Biochemist: This site on the DUF503 domain-containing protein mixes charged side chains with alanines, aromatics and a proline, across helices and loops. How does a binder cover the nonpolar parts while satisfying the charges?

The target sequence is: MTLATLRLELRVGNCESLREKRRRMQAIMSKLRQHFNVSITEDGRIDDPAHALLIVAVVGRTRRDTRETLDRVADAVAAYPRAELLSQVITEV

The starting minibinder is: SEEAIEQAKLDKFLDFLENLFQELIDETLEEVPDMPLSEAIEILKTRKKNIKRLLRKYGSRNPEFKRSSKRFIKEVERAIAELEKKLAEQNQ

Structure prediction before any mutation:
Amino acid sequence: MTLATLRLELRVGNCESLREKRRRMQAIMSKLRQHFNVSITEDGRIDDPAHALLIVAVVGRTRRDTRETLDRVADAVAAYPRAELLSQVITEV
Amino acid sequence: SEEAIEQAKLDKFLDFLENLFQELIDETLEEVPDMPLSEAIEILKTRKKNIKRLLRKYGSRNPEFKRSSKRFIKEVERAIAELEKKLAEQNQ
């Protein structure tokens, strides 16, 4: 069994308020949780209306499976409306 | 087989991406009246670029995803062209 994490930095475009930004982030996280068997939380910049940091964690049978899952999570985030993926880092534990 | 299982996982993920592409287009077009045309154009251009990247990455492995992604790109291109025309009319 292998544990891996993905750290994502996002620009959340054109939010007029922190409430709107937080709503968009909850929507993104909800969609990811529905499709992927992963754990997701925000890790910093909670009070920044233009940026977000997400941490995604997954347990799998092999390093290939966990890396593949996290790579697909990143692709989904990159496709998500009104968010721009600025960076992604996968760390295998 | 292991190959069939891996393909099924990919197909399910690509179905999910297709739904996201549709939501991307619908959300952007719904918000156009509330934003500057130049901003809407740039958002659509960025999304087109992302769809093209994912088409290159996955298109050879799923014919339905390939066809759908090409259709979404054309839809985005038509929307960009219409908004660029409107922007030119505003600027005379």

Structural biologist: It approaches with two helices, whose side chains we can compare as they change. Every structure and outcome here is computed, with no binding measured.

Biochemist: What do Leu24Phe and Asn50Val in the binder do to the strength of the complex?

Structural biologist: They are predicted to strengthen it, and this mutant becomes the current lead. On the first helix, Phe24 lies against target Pro81, as leucine did. On the second, Val50 trades a hydrogen bond to the backbone of target Ala78 for nonpolar contact, while binder Arg47 picks up a bond to that backbone. Neither substitution can take the credit alone.

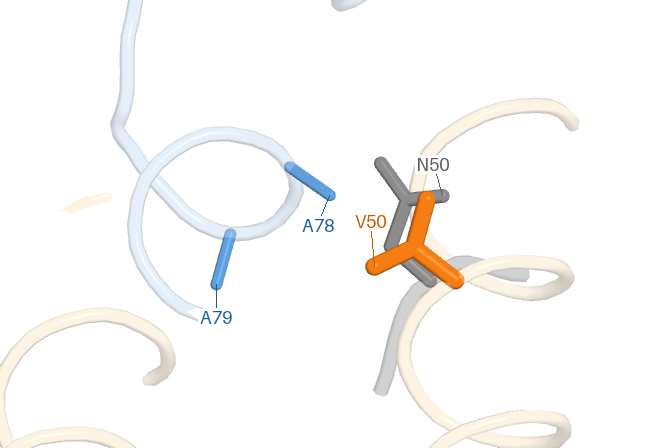
Binder Asn50Val beside target Ala78 and Ala79, with the old side chain gray, the new one orange and target residues blue. Throughout, dashed lines are the polar contacts of just the one model drawn; only those that persist from model to model count as bonds in the text.

Biochemist: Should I worry about combining Leu20Trp, Glu23Ser and Arg47Tyr?

Structural biologist: No, predicted binding hardly moves, so the current lead stands. On the first helix, Trp20 extends leucine's reach to target Ile28, Lys31 and Pro81, but Ser23 gives up the salt bridge to Lys31. Tyr47 bonds to the target backbone at Ala79, replacing arginine's bonds to Ala78, Tyr80 and Ala83. Gains and losses may cancel.

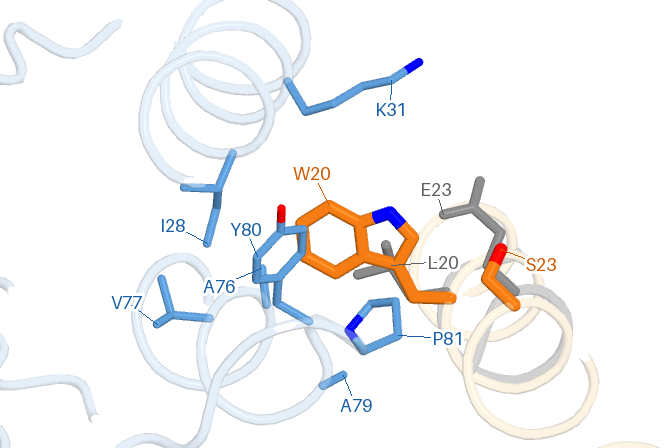
Leu20Trp and Glu23Ser near target Ile28, Lys31, Tyr80 and Pro81.

Biochemist: Tell me whether Arg47Lys leaves binding better or worse.

Structural biologist: Better, by prediction, and it becomes the current lead. Lysine keeps the hydrogen bonds to the backbone of target Ala78, Tyr80 and Ala83 and adds contact with Ala79. Binder Glu31 also settles against target Arg82, and binder Thr46 against target Glu84. The slimmer side chain may fit this loop more easily.

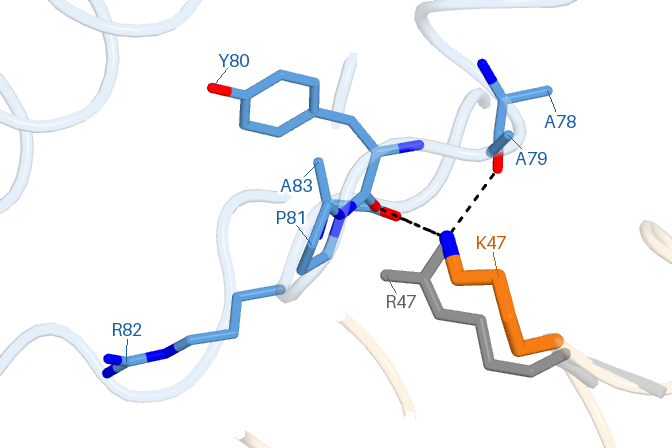
Arg47Lys beside the target stretch from Ala78 to Ala83.

Biochemist: Would Phe13His strengthen the grip?

Structural biologist: No, the modelled grip stays about the same, and we keep phenylalanine. At this first-helix position, histidine still touches target Arg72 but leaves Phe36 and hydrogen-bonds to Asp75. Binder Arg53 loses its salt bridge to that aspartate, so this looks like an even exchange.

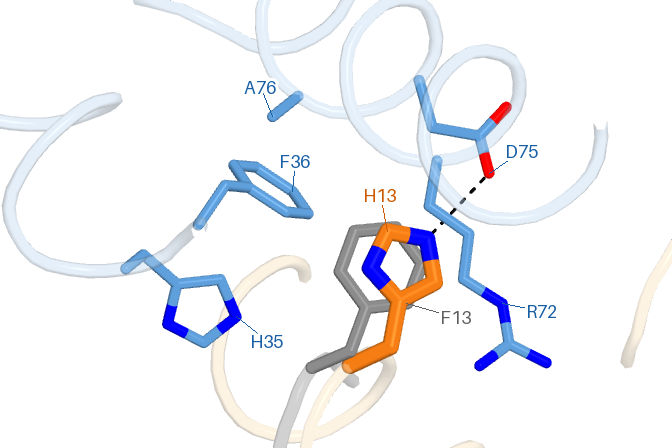
Phe13His among target Phe36, Arg72 and Asp75.

Biochemist: Is Phe13His together with Phe24Glu and Glu27Met likely to be harmful?

Structural biologist: No, it is predicted to be neutral, and the current lead stays. His13 again swaps target Phe36 for Asp75. Glu24 remains against target Pro81 and bonds to the backbone of Arg82, while Met27, also on the first helix, touches both. The new contacts bring no net gain.

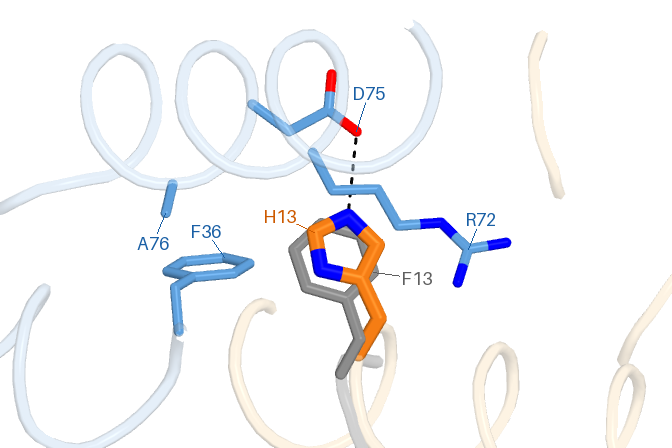
Phe13His near target Phe36, Arg72, Asp75 and Ala76.

Biochemist: What do Leu20Ile, Phe21Leu and Val50Ala do to the complex?

Structural biologist: They weaken it in the prediction and are dropped. Ile20 retains target Ala76, Ala79 and Tyr80, and Leu21 retains Ala79, but Ala50 only grazes Ala78. Binder Phe16 also loses target Ala76. Smaller side chains may cover these alanines less snugly, though no single substitution can be blamed.

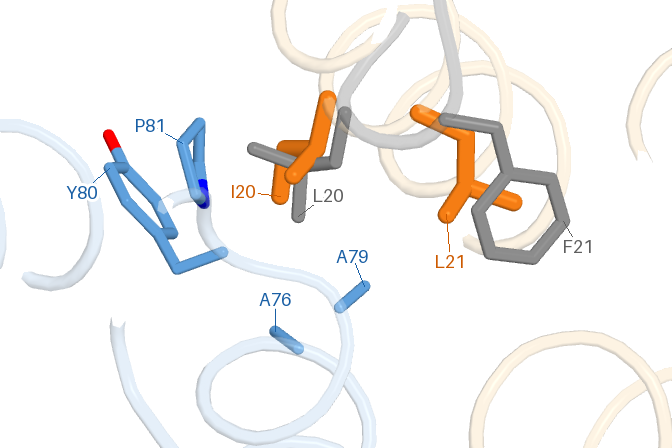
Leu20Ile and Phe21Leu facing target Ala76, Ala79, Tyr80 and Pro81.

Biochemist: Could Glu27Met alone wreck binding?

Structural biologist: No, it seems to leave computed binding alone, and Glu27 stays. Methionine keeps the contact with target Pro81 and adds Arg82, so extra nonpolar surface here apparently buys little.

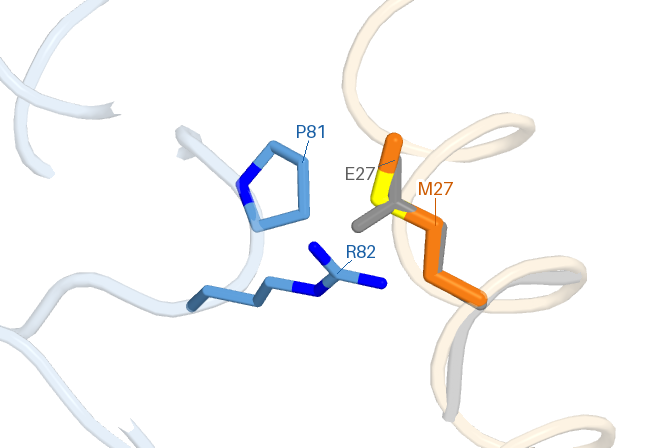
Glu27Met next to target Pro81 and Arg82.

Biochemist: Is binding better or worse with Thr46Ser?

Structural biologist: Neither; the predictions are about equal, so we keep threonine. Without its methyl group, this second-helix residue only brushes target Glu84, which suggests that contact contributes little.

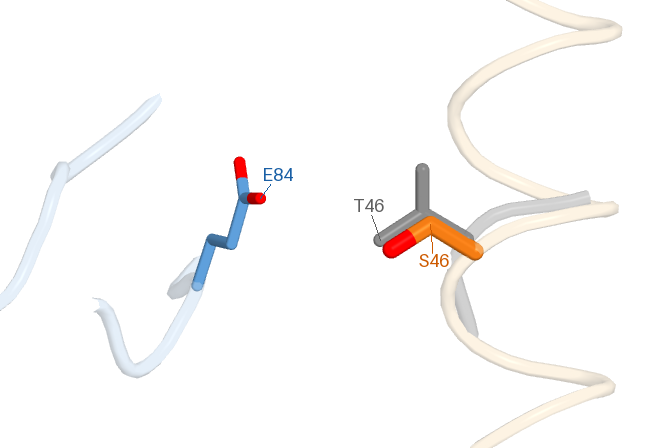
Thr46Ser opposite target Glu84.

Biochemist: Would Phe16Trp, Arg53Tyr and Lys57Met tighten the hold on the target?

Structural biologist: No, they are expected to loosen it and are not kept. On the first helix, Trp16 adds target Leu32 and Phe36 to phenylalanine's contacts with Lys31, His35 and Ala76. On the second, Tyr53 loses the salt bridge to target Asp75, and Met57 loses those to Asp71 and Asp75. Leaving these acids without positive partners is a plausible cost, though the larger ring could also contribute.

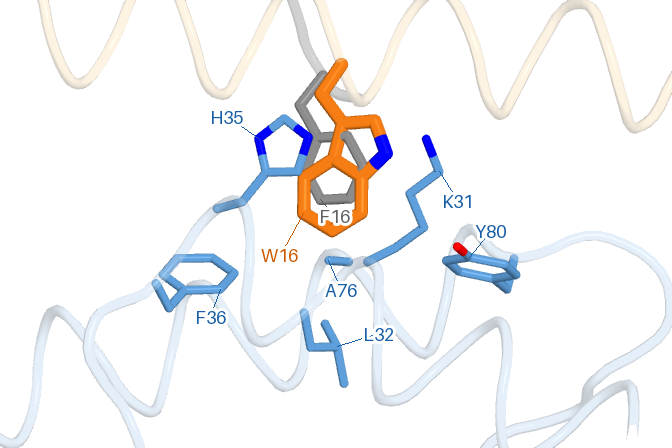
Phe16Trp among target Lys31, Leu32, His35, Phe36 and Ala76.

Biochemist: Is Phe24Glu by itself likely to do harm?

Structural biologist: No, the prediction is neutral, and the current lead holds. Glutamate's carbon chain can still lie against target Pro81, and it gains a hydrogen bond to the backbone of Arg82. Binder Thr46 and Lys47 lose contact with target Glu84 and Ala79, respectively, perhaps offsetting that bond.

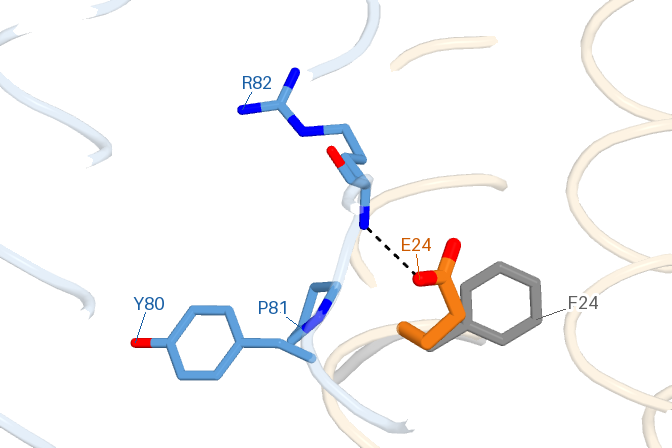
Phe24Glu beside target Tyr80, Pro81 and Arg82.

Biochemist: And what does Phe24Met do to the strength of the complex?

Structural biologist: Nothing notable in the model, so Phe24 remains. Methionine also rests on target Pro81, with the same losses at binder Thr46 and Lys47. Covering the proline evidently does not require a ring.

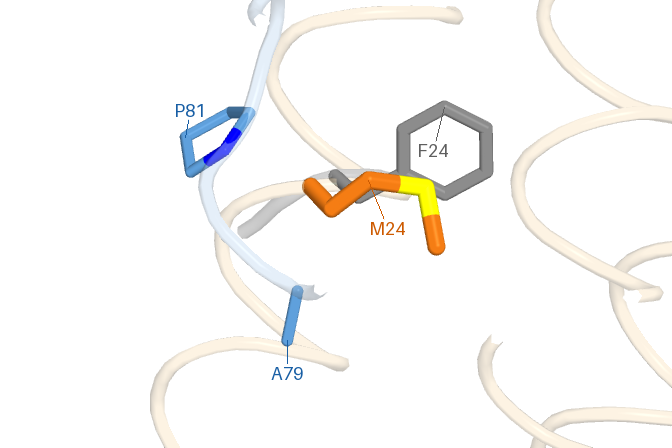
Phe24Met near target Ala79 and Pro81.

Biochemist: Should pairing Phe13His with Phe24Glu concern me?

Structural biologist: No, predicted binding is about unchanged, as is the current lead. His13 bonds to target Asp75 and Glu24 to the backbone of target Arg82, while the contact with Phe36 and binder Arg53's salt bridge disappear. Two neutral exchanges stay neutral together.

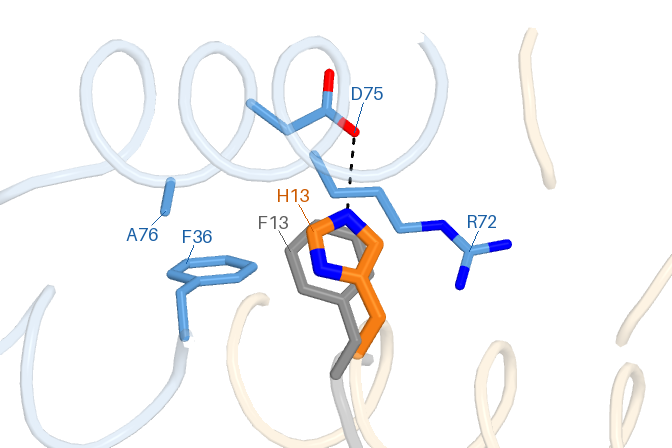
Phe13His with target Phe36, Arg72, Asp75 and Ala76.

Biochemist: Tell me whether Leu17Tyr binds better or worse than the current lead.

Structural biologist: Far worse, according to the prediction, so leucine stays. From the first helix, Leu17 rests on target Ala76. Tyrosine keeps that contact, spreads onto Asp75 and bonds to the backbone of Arg72, but binder Lys57 loses its salt bridge to target Asp71. I infer that the ring is too bulky here and disturbs its neighbors.

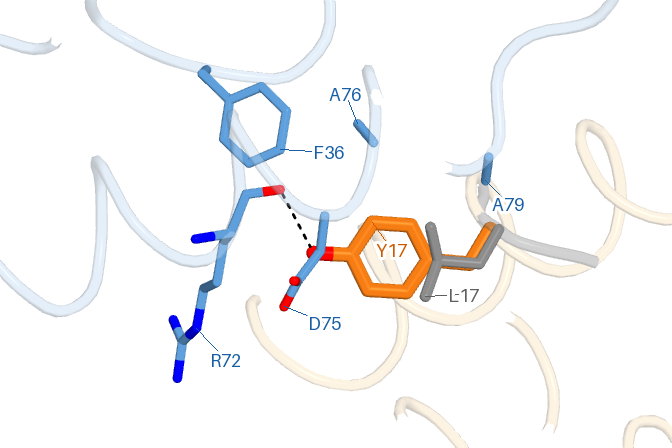
Leu17Tyr against target Arg72, Asp75 and Ala76.

Biochemist: Would Leu10Glu, Phe13Trp and Leu20Val strengthen the grip?

Structural biologist: No, the computed grip weakens, and they are set aside. Where leucine only skimmed target Arg72, Glu10 forms a salt bridge, and Trp13 adds target Asp75 and Ala76. But the shorter Val20 and binder Leu17 both lose Ala76, and binder Phe16 loses target Lys31. Disrupted packing along the first helix may outweigh the new charge pair.

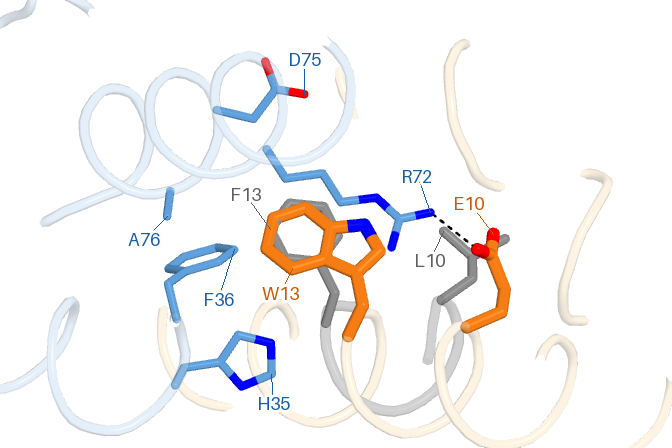
Phe13Trp and Leu10Glu near target Phe36, Arg72, Asp75 and Ala76.

Biochemist: Are Ala4Glu, Lys47Ile and Val50Asn likely to be harmful?

Structural biologist: No, they are predicted to help, and this mutant becomes the current lead. Ile47 gives up lysine's backbone bonds and sits against target Pro81. Asn50, the original residue, now hydrogen-bonds to the backbone of target Ala78 and Ala79. Position 4 makes no lasting target contact either way. Asparagine may take over the polar role while isoleucine covers the proline, but their contributions are not separated.

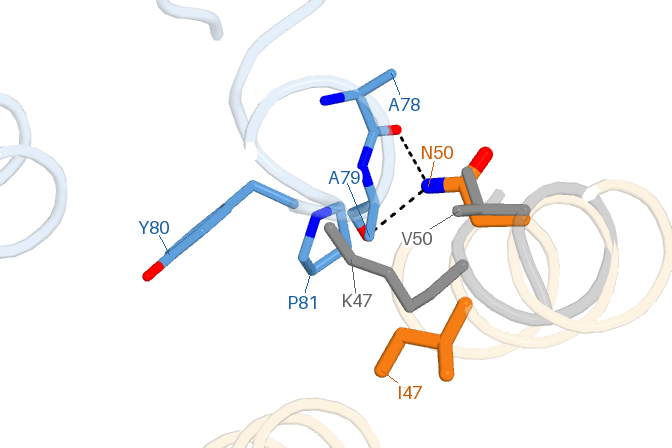
Lys47Ile and Val50Asn by target Ala78, Ala79, Tyr80 and Pro81, with the old binder laid onto the new pose.

Biochemist: What does Glu39Ile do to the complex?

Structural biologist: Nothing notable is predicted, so Glu39 stays. Neither side chain at this second-helix position consistently touches the target, which probably explains the indifference.

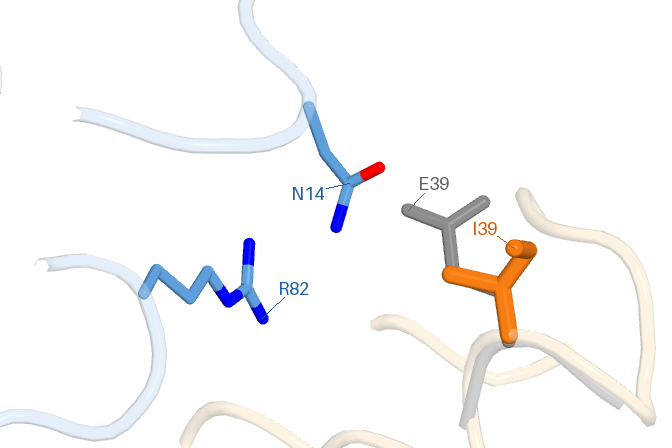
Glu39Ile shown with target Asn14 and Arg82.

Biochemist: Should I worry about Leu17Phe, Glu23Gln and Leu54Lys together?

Structural biologist: Yes, binding is predicted to worsen, and the current lead stands. Phe17 spreads from target Ala76 onto Asp75 and Ala79, and Gln23 reduces the salt bridge with target Lys31 to a hydrogen bond. On the second helix, Lys54 adds a salt bridge to Asp75, which leucine simply touched, while binder Arg53 loses its bond to the backbone of target Ala78. Crowding at position 17 would fit the tyrosine result, though the other substitutions may share the blame.

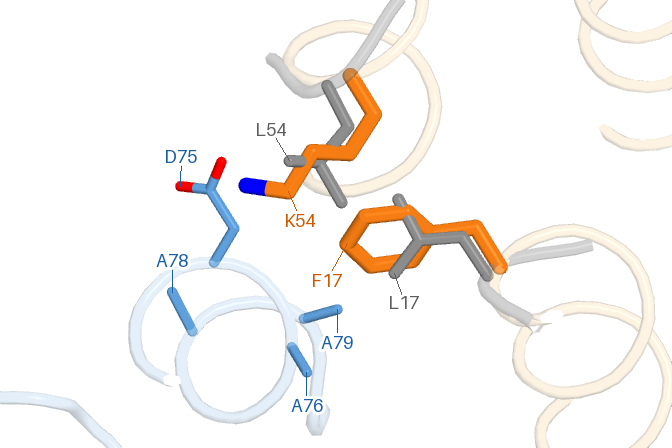
Leu17Phe and Leu54Lys around target Asp75, Ala76, Ala78 and Ala79.

Biochemist: Which design comes out best overall?

Structural biologist: The one carrying Ala4Glu, Leu24Phe and Arg47Ile relative to the start. Its predicted binding is far better than the starting design's, and the interface is modelled with confidence.

Its sequence is: SEEEIEQAKLDKFLDFLENLFQEFIDETLEEVPDMPLSEAIEILKTIKKNIKRLLRKYGSRNPEFKRSSKRFIKEVERAIAELEKKLAEQNQ

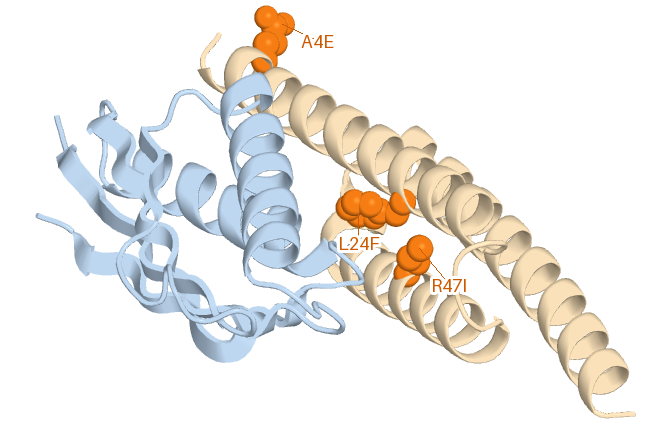
The whole final complex, with the target pale blue, the binder pale orange and side chains that differ from the start as orange spheres.

Biochemist: So what does this target want from a binder?

Structural biologist: The predictions favor a nonpolar face on the first helix: binder Phe13 against target Phe36 and Arg72, Phe16 against Lys31 and His35, Leu17 on Ala76, and Leu20 against Lys31 and Tyr80. Position 13 also tolerates histidine. Target Pro81 is covered by binder Ile47 and Phe24, although position 24 accepted methionine or glutamate in an earlier lead. Beside Ile47, the favored design has Asn50 and Arg53 hydrogen-bonding to the target backbone around Ala78.

Complementary charges frame that surface, with binder Lys57 meeting target Asp71 and Asp75, binder Glu23 meeting target Lys31, and binder Glu31 meeting target Arg82. The clearest thing to avoid is tyrosine at position 17, and perhaps any large ring there. With less certainty, since those substitutions came in groups, the predictions disfavor removing the positive charges at 53 and 57 together, or shrinking side chains around the target's alanines. Added contacts help only when they improve the predicted fit of the whole interface.